Side-chain preferences of a nanobody modelled against RecX

The target was RecX, a bacterial protein that regulates the recombinase RecA. Its binding site comprised helical surfaces and adjoining loops, with aromatic side chains lying beside a basic stretch.

Target sequence: MTTSLYQQLLDRAFRLLARKARSAAELRAKLLERAPGEEALVERVLARVRELGYLNDEQLASDYATARLQLKPMGRRRLREELRRRLLPEDAIESALDHAYEQTDEDSLIARAVGRWVRLRGTPRTKADVKRLFDHLVRLGFDYERIRRAVREVSRVRWDEE

Starting nanobody (VHH) sequence: QVQLQESGGGLVQAGGSLRLSCAASGTISSLYIMGWYRQAPGKEREFVATILLPDYTDYADSVKGRFTISRDNAKNTVYLQMNSLKPEDTAVYYCAVRRVPGGDEYYWGQGTQVTVSS

Co-folded model of the target and the binder:
Amino acid sequence: MTTSLYQQLLDRAFRLLARKARSAAELRAKLLERAPGEEALVERVLARVRELGYLNDEQLASDYATARLQLKPMGRRRLREELRRRLLPEDAIESALDHAYEQTDEDSLIARAVGRWVRLRGTPRTKADVKRLFDHLVRLGFDYERIRRAVREVSRVRWDEE
Amino acid sequence: QVQLQESGGGLVQAGGSLRLSCAASGTISSLYIMGWYRQAPGKEREFVATILLPDYTDYADSVKGRFTISRDNAKNTVYLQMNSLKPEDTAVYYCAVRRVPGGDEYYWGQGTQVTVSS
Repeated sequence: MTTSLYQQLLDRAFRLLARKARSAAELRAKLLERAPGEEALVERVLARVRELGYLNDEQLASDYATARLQLKPMGRRRLREELRRRLLPEDAIESALDHAYEQTDEDSLIARAVGRWVRLRGTPRTKADVKRLFDHLVRLGFDYERIRRAVREVSRVRWDEE
Repeated sequence: QVQLQESGGGLVQAGGSLRLSCAASGTISSLYIMGWYRQAPGKEREFVATILLPDYTDYADSVKGRFTISRDNAKNTVYLQMNSLKPEDTAVYYCAVRRVPGGDEYYWGQGTQVTVSS
């Protein structure tokens, strides 16, 4: 029995979602790879998948943000970039960021990141060490003024010992 | 959260059959994908089968035509019927569930041993 293109794309959508969580835009992109030029049909498939409750970008963004901060301290800027790579809409991203950083104070995350740095590389002892730590925290996406305070605190402790 | 308990494993001769069951504690809705994975000694855990709706199933190529997955939502249970078993099917079989909308968090069972002798 011949299966319609609609049903073939719907079956593919279920297979993709069964293997991992995906944003609506990620799923759309995969279906268009399979059926180039079929934008209207792909939107019908996405609408059906959403109707069944199998797509929820807000929940995906929230779950991703929460899980990432539990595994690795990072600032709002970097986590926003990670969520954007999941092709999540901006309103879902900002809502997830607001929720995640209400639950976890950014100063405490910076302190954890500094602590890890010091355990692995030692207390910064030179201007070059301070710069490397600073640049590391910038790459993690933390607020610039919070970084400056955290780096100053670590350096002040070292200098006070002299 | 969801707790899973597998049963039905054992020792069977090549060509034989086994039926695995996995009972879930807690409420499992149609929003959960249920499946089976397996891990042979010294190998990574690999996908075996999944079921999302009564008529949607997916299988690893190595088990297509021999294994059948099914679910009974009223009993919160997923089954794996394994026919024409081969020694290569020897592994610990894990039940897994994941909520389809949201993140990638899986709930895993403890596993049940399936051993297929020559």

All structures and outcomes described here were predictions from a structural model, unverified by experiment. Residues were numbered sequentially along each chain, without an antibody numbering scheme.

In the starting design, binder S30 and L31 in CDR1 and V100 and P101 in CDR3 gathered around target Y54, while L52 and Y56 in CDR2 lay against target F14. Binder I33, F47, D58, R98, D104 and Y106 faced the target stretch from R15 to A21, and binder G103 reached target D63. Each variant was made from, and compared with, the best design so far, called the template.

With I33Y/P101V, predicted binding suffered severely. Binder I33 in CDR1 had rested on target A18, and P101 in CDR3 on target Y54. The variant could not be placed reliably, leaving no new contacts to examine. Tyrosine may have been too bulky opposite A18, but neither swap was tested alone.

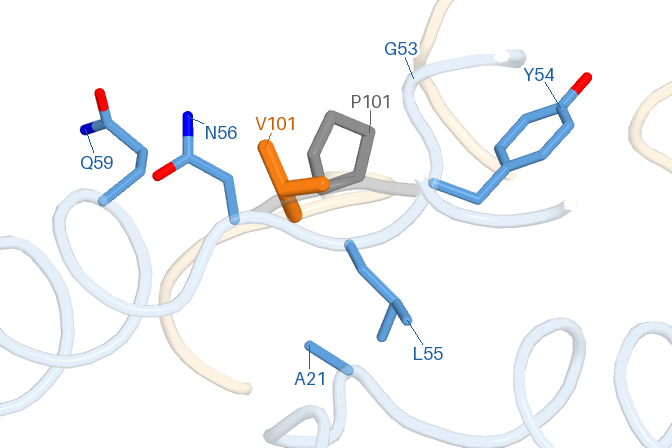
Binder P101V near target Y54, L55 and N56, with the old side chain gray, the new one orange and target residues blue. Each close-up shows one of several predicted models, with close polar atoms joined by dashes; the text follows the consensus of the predictions, so the two can differ.

Under P101F/G102R, modelled affinity went down. In CDR3, F101 spread from target Y54 across L55, N56, Q59, L60 and D63. Where glycine had only grazed the surface, R102 met target D63 and hydrogen-bonded to Q70. However, hydrogen bonds from binder G103 to target D63 and from binder D104 to target A21 disappeared, suggesting that the added bulk displaced the loop.

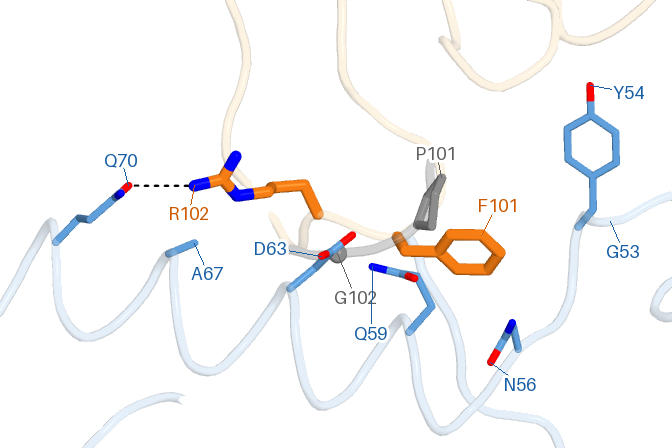
Binder P101F/G102R near target Y54, D63 and Q70, with the old binder laid onto the new pose.

The computed result for R98W/G102N was much weaker binding, with no dependable pose. Binder R98 in CDR3 had hydrogen-bonded to the backbone of target L17 and A18 and leaned on K20. Arginine suits the exposed carbonyls at a helix end, and tryptophan probably could not reproduce that fit, although replacing the nearby glycine may also have mattered.

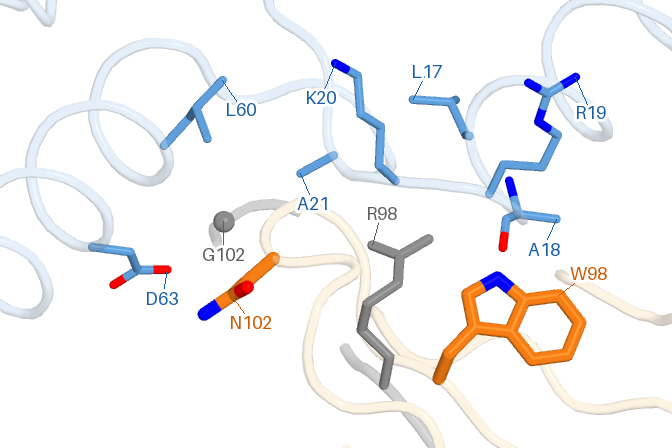
Binder R98W/G102N with target L17, A18, K20 and D63.

After D58R/G102M, the binder was expected to bind far more loosely. D58 in CDR2 had touched target R15 and formed a salt bridge with R19, whereas G102 had made only glancing contact. No convincing complex emerged. Repulsion between arginines was a plausible cause, as was crowding by methionine in CDR3.

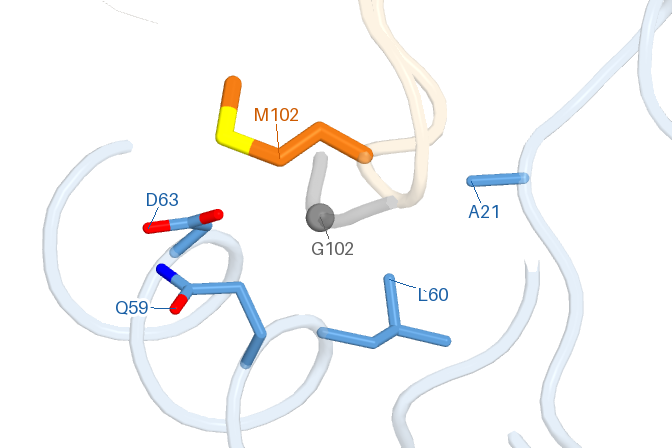
Binder G102M with target A21, Q59, L60 and D63.

R98L/P101T, when compared with the template, produced much looser predicted binding and no trustworthy pose. Leucine's side chain could not donate the hydrogen bonds that binder R98 had made to target L17 and A18, and threonine replaced the proline ring lying on target Y54. Either CDR3 swap could have been responsible, and the starting design remained the template.

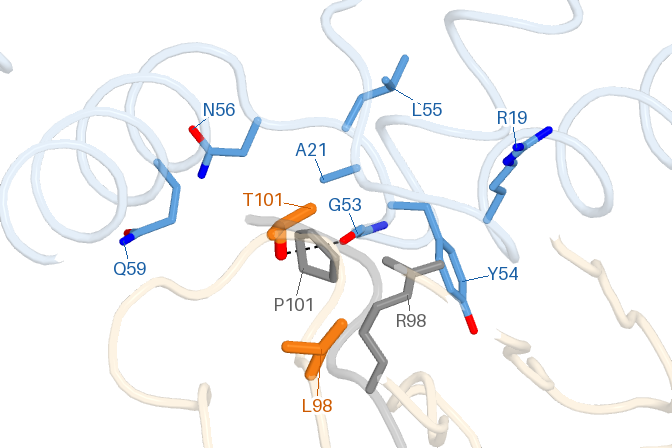
Binder R98L/P101T with target R19, A21, Y54 and L55.

With S30R/Y56N, predicted binding improved. R30 in CDR1 kept its backbone hydrogen bond to target Y54 and added a bond to the backbone of target L52, probably thanks to its longer reach. N56 in CDR2 stayed against target F14 but gave up the tyrosine's packing and hydrogen bond with target R15. The contributions could not be separated, and both swaps entered the template.

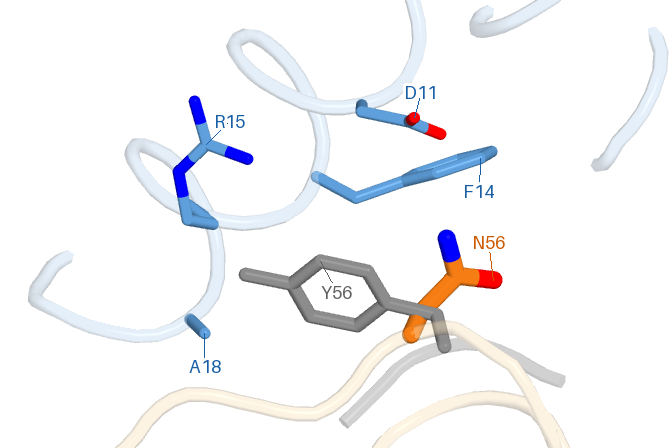
Binder Y56N with target D11, F14, R15 and A18.

Under D104F/Y106Q, computed affinity fell. Binder D104 in CDR3 had lain against target K20 and A21, bonding to the latter's backbone, whereas F104 moved to target Y64 and A67. Binder Y106 had only brushed the target in this template, and Q106 made no lasting contact. Target D63 gained a salt bridge with binder R99 but lost its bond to binder G103, so phenylalanine may have drawn the loop out of position.

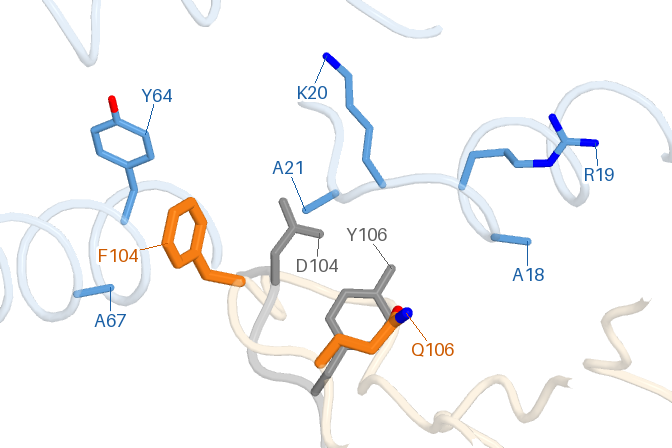
Binder D104F/Y106Q with target K20, A21, Y64 and A67.

The calculation for R30I/N56Y gave much weaker binding. Binder I30 retained the backbone bond to target Y54 but lost arginine's bond to target L52. The restored Y56 touched target D11 and F14 and hydrogen-bonded to Q7. These added contacts apparently did not compensate, consistent with a preference for binder R30, N56 or both.

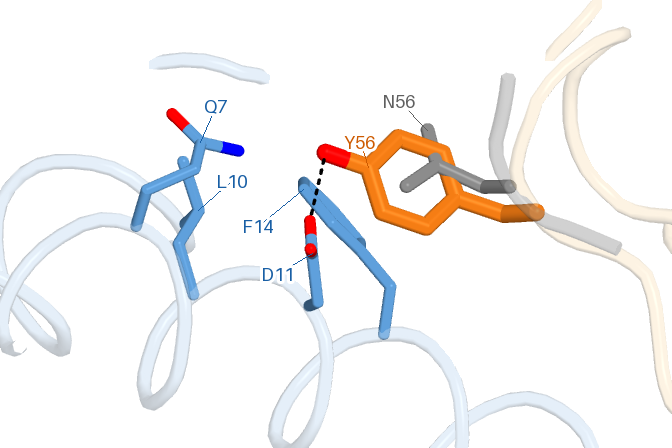
Binder N56Y with target Q7, L10, D11 and F14.

After I33A/P101A, the binder was predicted to bind more tightly. A33 in CDR1 still rested on target A18, and A101 in CDR3 still met target Y54, so the contacts did not readily explain the gain. Smaller side chains may have let the loops settle closer, which would fit the earlier losses with larger residues at both positions. Both alanines were carried forward.

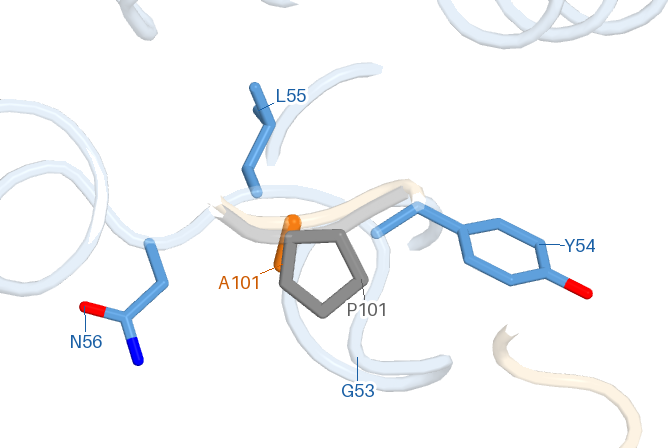
Binder P101A with target G53, Y54, L55 and N56.

Relative to the template, L52F/G103H produced far looser modelled binding. Binder F52 in CDR2 contacted target F14 and Y54 just as leucine had. In CDR3, H103 lay against target D63 but lacked glycine's backbone hydrogen bond to it. That bond may have required glycine's conformational freedom, though a poorer fit of phenylalanine could not be excluded.

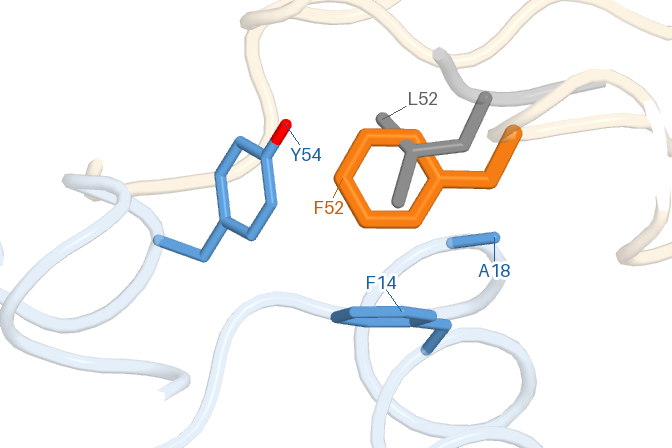
Binder L52F with target F14, A18 and Y54.

In the case of D104S/Y106A, predicted binding improved. In CDR3, S104 exchanged aspartate's contacts with target K20 and A21 for a hydrogen bond from its own backbone to target D63. A106 gave up the bond that tyrosine made to the target R19 backbone in this template, and the salt bridge from binder D58 to R19 also vanished. Removing a negative charge may have eased the loop's approach to D63 enough to outweigh these losses. Both swaps joined the template.

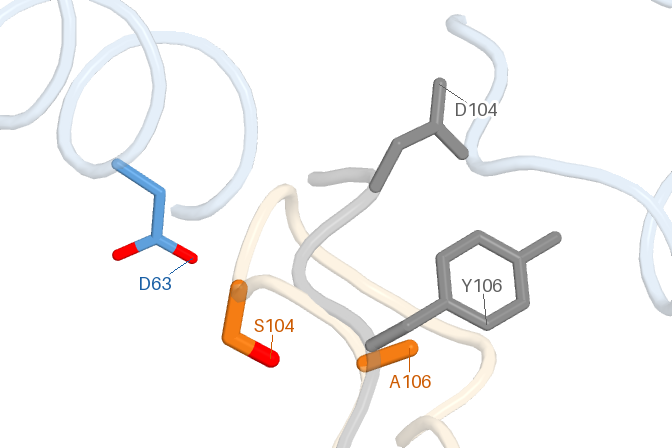
Binder D104S/Y106A near target D63, with the old binder laid onto the new pose.

Under L31D/G102L, expected affinity dropped sharply. Binder L31 in CDR1 had packed against target Y54, which the charged D31 scarcely reached. L102 gained contact with target Q59 and D63, but binder A101 left target L55, and the backbones of binder G103 and S104 lost their bonds to D63. Both poorer cover of the tyrosine and a shifted CDR3 probably contributed.

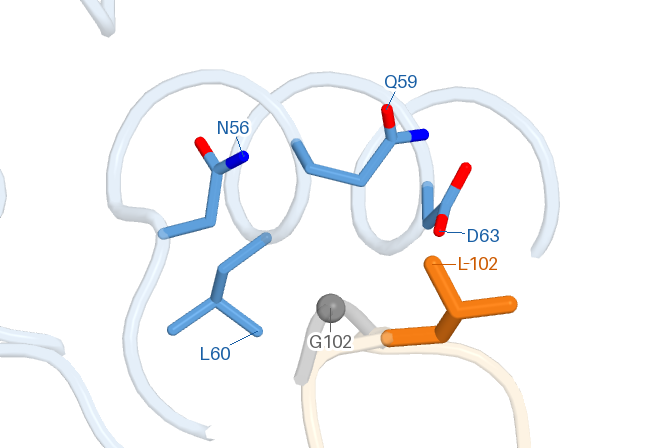
Binder G102L with target N56, Q59, L60 and D63.

Computed binding for L53V/N56T was essentially unaltered. Both CDR2 positions stayed against target F14, and T56 also reached target D11. This edge of the interface seemed to tolerate modest changes among compact side chains, and the template was kept as it was.

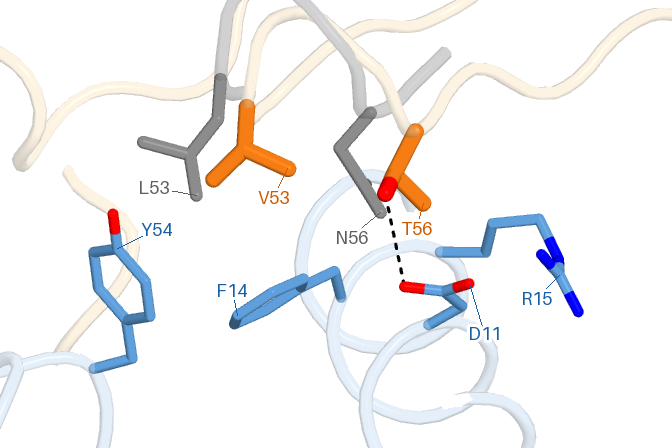
Binder L53V/N56T with target D11, F14, R15 and Y54.

After L53I/G102L, the binder was expected to bind more loosely. I53 preserved leucine's contact with target F14. L102 again pressed on target Q59 and D63, and binder A101 again lost target L55, pointing to the glycine swap as the likelier cause. The decline was milder than with L31D/G102L, and here the backbone bonds to D63 survived.

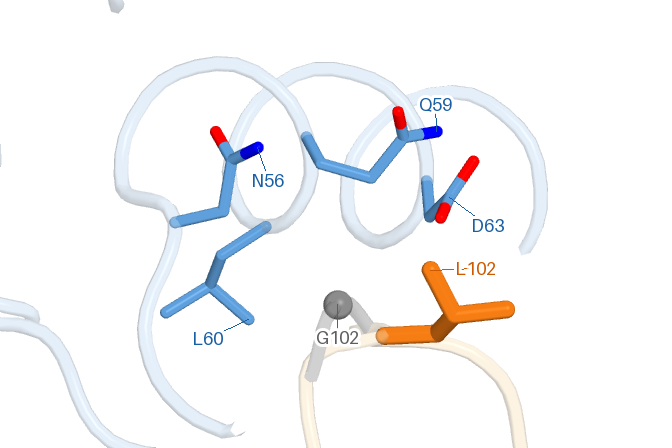
Binder G102L beside target N56, Q59, L60 and D63.

Set against the template, L52I/R98S produced much looser predicted binding, and the binder found no reliable placement. Serine was probably too short to replace binder R98 at the backbone of target L17 and A18. Isoleucine's different branching may also have disturbed the fit of binder L52 against target F14 and Y54.

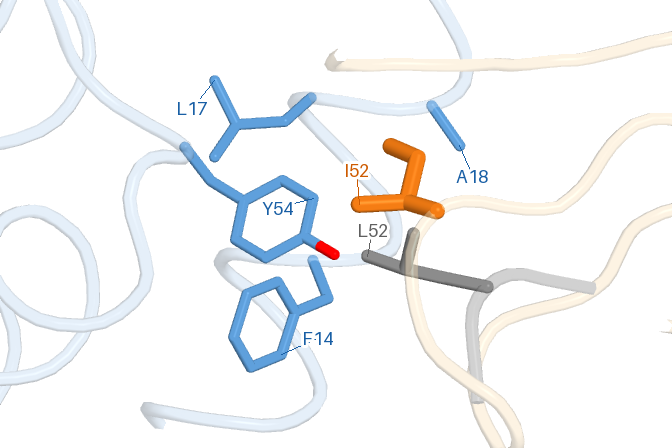
Binder L52I with target F14, L17, A18 and Y54.

With L53F/R98E, modelled binding suffered heavily, again without a credible pose. Phenylalanine enlarged a CDR2 residue that had touched target F14, while glutamate put a negative charge where binder R98 had donated hydrogen bonds to the target backbone. Every variant lacking R98 fared this badly, suggesting an anchoring role, although it was never swapped alone.

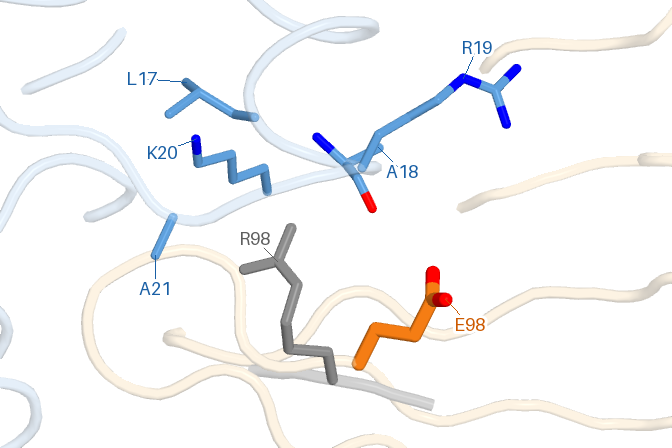
Binder R98E with target L17, A18, R19 and K20.

The best design overall was S30R/I33A/Y56N/P101A/D104S/Y106A. It was predicted to bind far better than the starting nanobody, and its interface was modelled with confidence.

Final sequence: QVQLQESGGGLVQAGGSLRLSCAASGTISRLYAMGWYRQAPGKEREFVATILLPDNTDYADSVKGRFTISRDNAKNTVYLQMNSLKPEDTAVYYCAVRRVAGGSEAYWGQGTQVTVSS

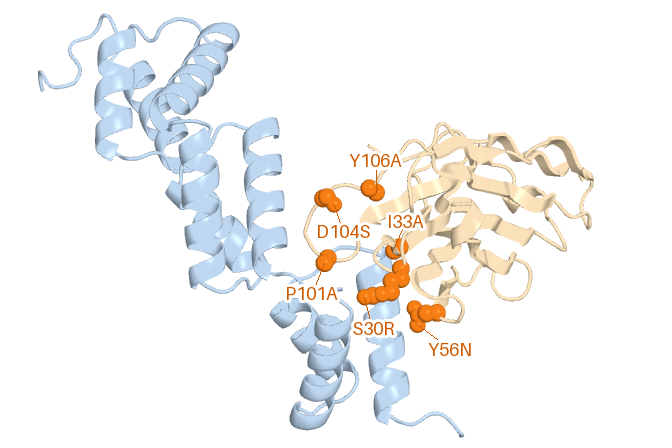
The whole final complex, with the target pale blue, the binder pale orange and side chains that differ from the start shown as orange spheres.

Taken together, the predictions favored a binder with R98 bonded to the backbone of target L17 and A18, and with aliphatic side chains covering target F14 and Y54, supplied by binder L31, L52, L53 and V100. They favored arginine at binder position 30, reaching the target L52 backbone, together with a compact polar residue at 56. Small residues were preferred at several other binder positions, although always tested in pairs: alanine at 33 and 101, glycine at 102 and 103, and serine at 104 with alanine at 106, an arrangement in which the CDR3 backbone bonded to target D63. The predictions argued against replacing binder R98, placing a negative charge at 31 or a positive one at 58, and adding bulk at 33 or 101 to 104, even where a larger side chain touched more of the target.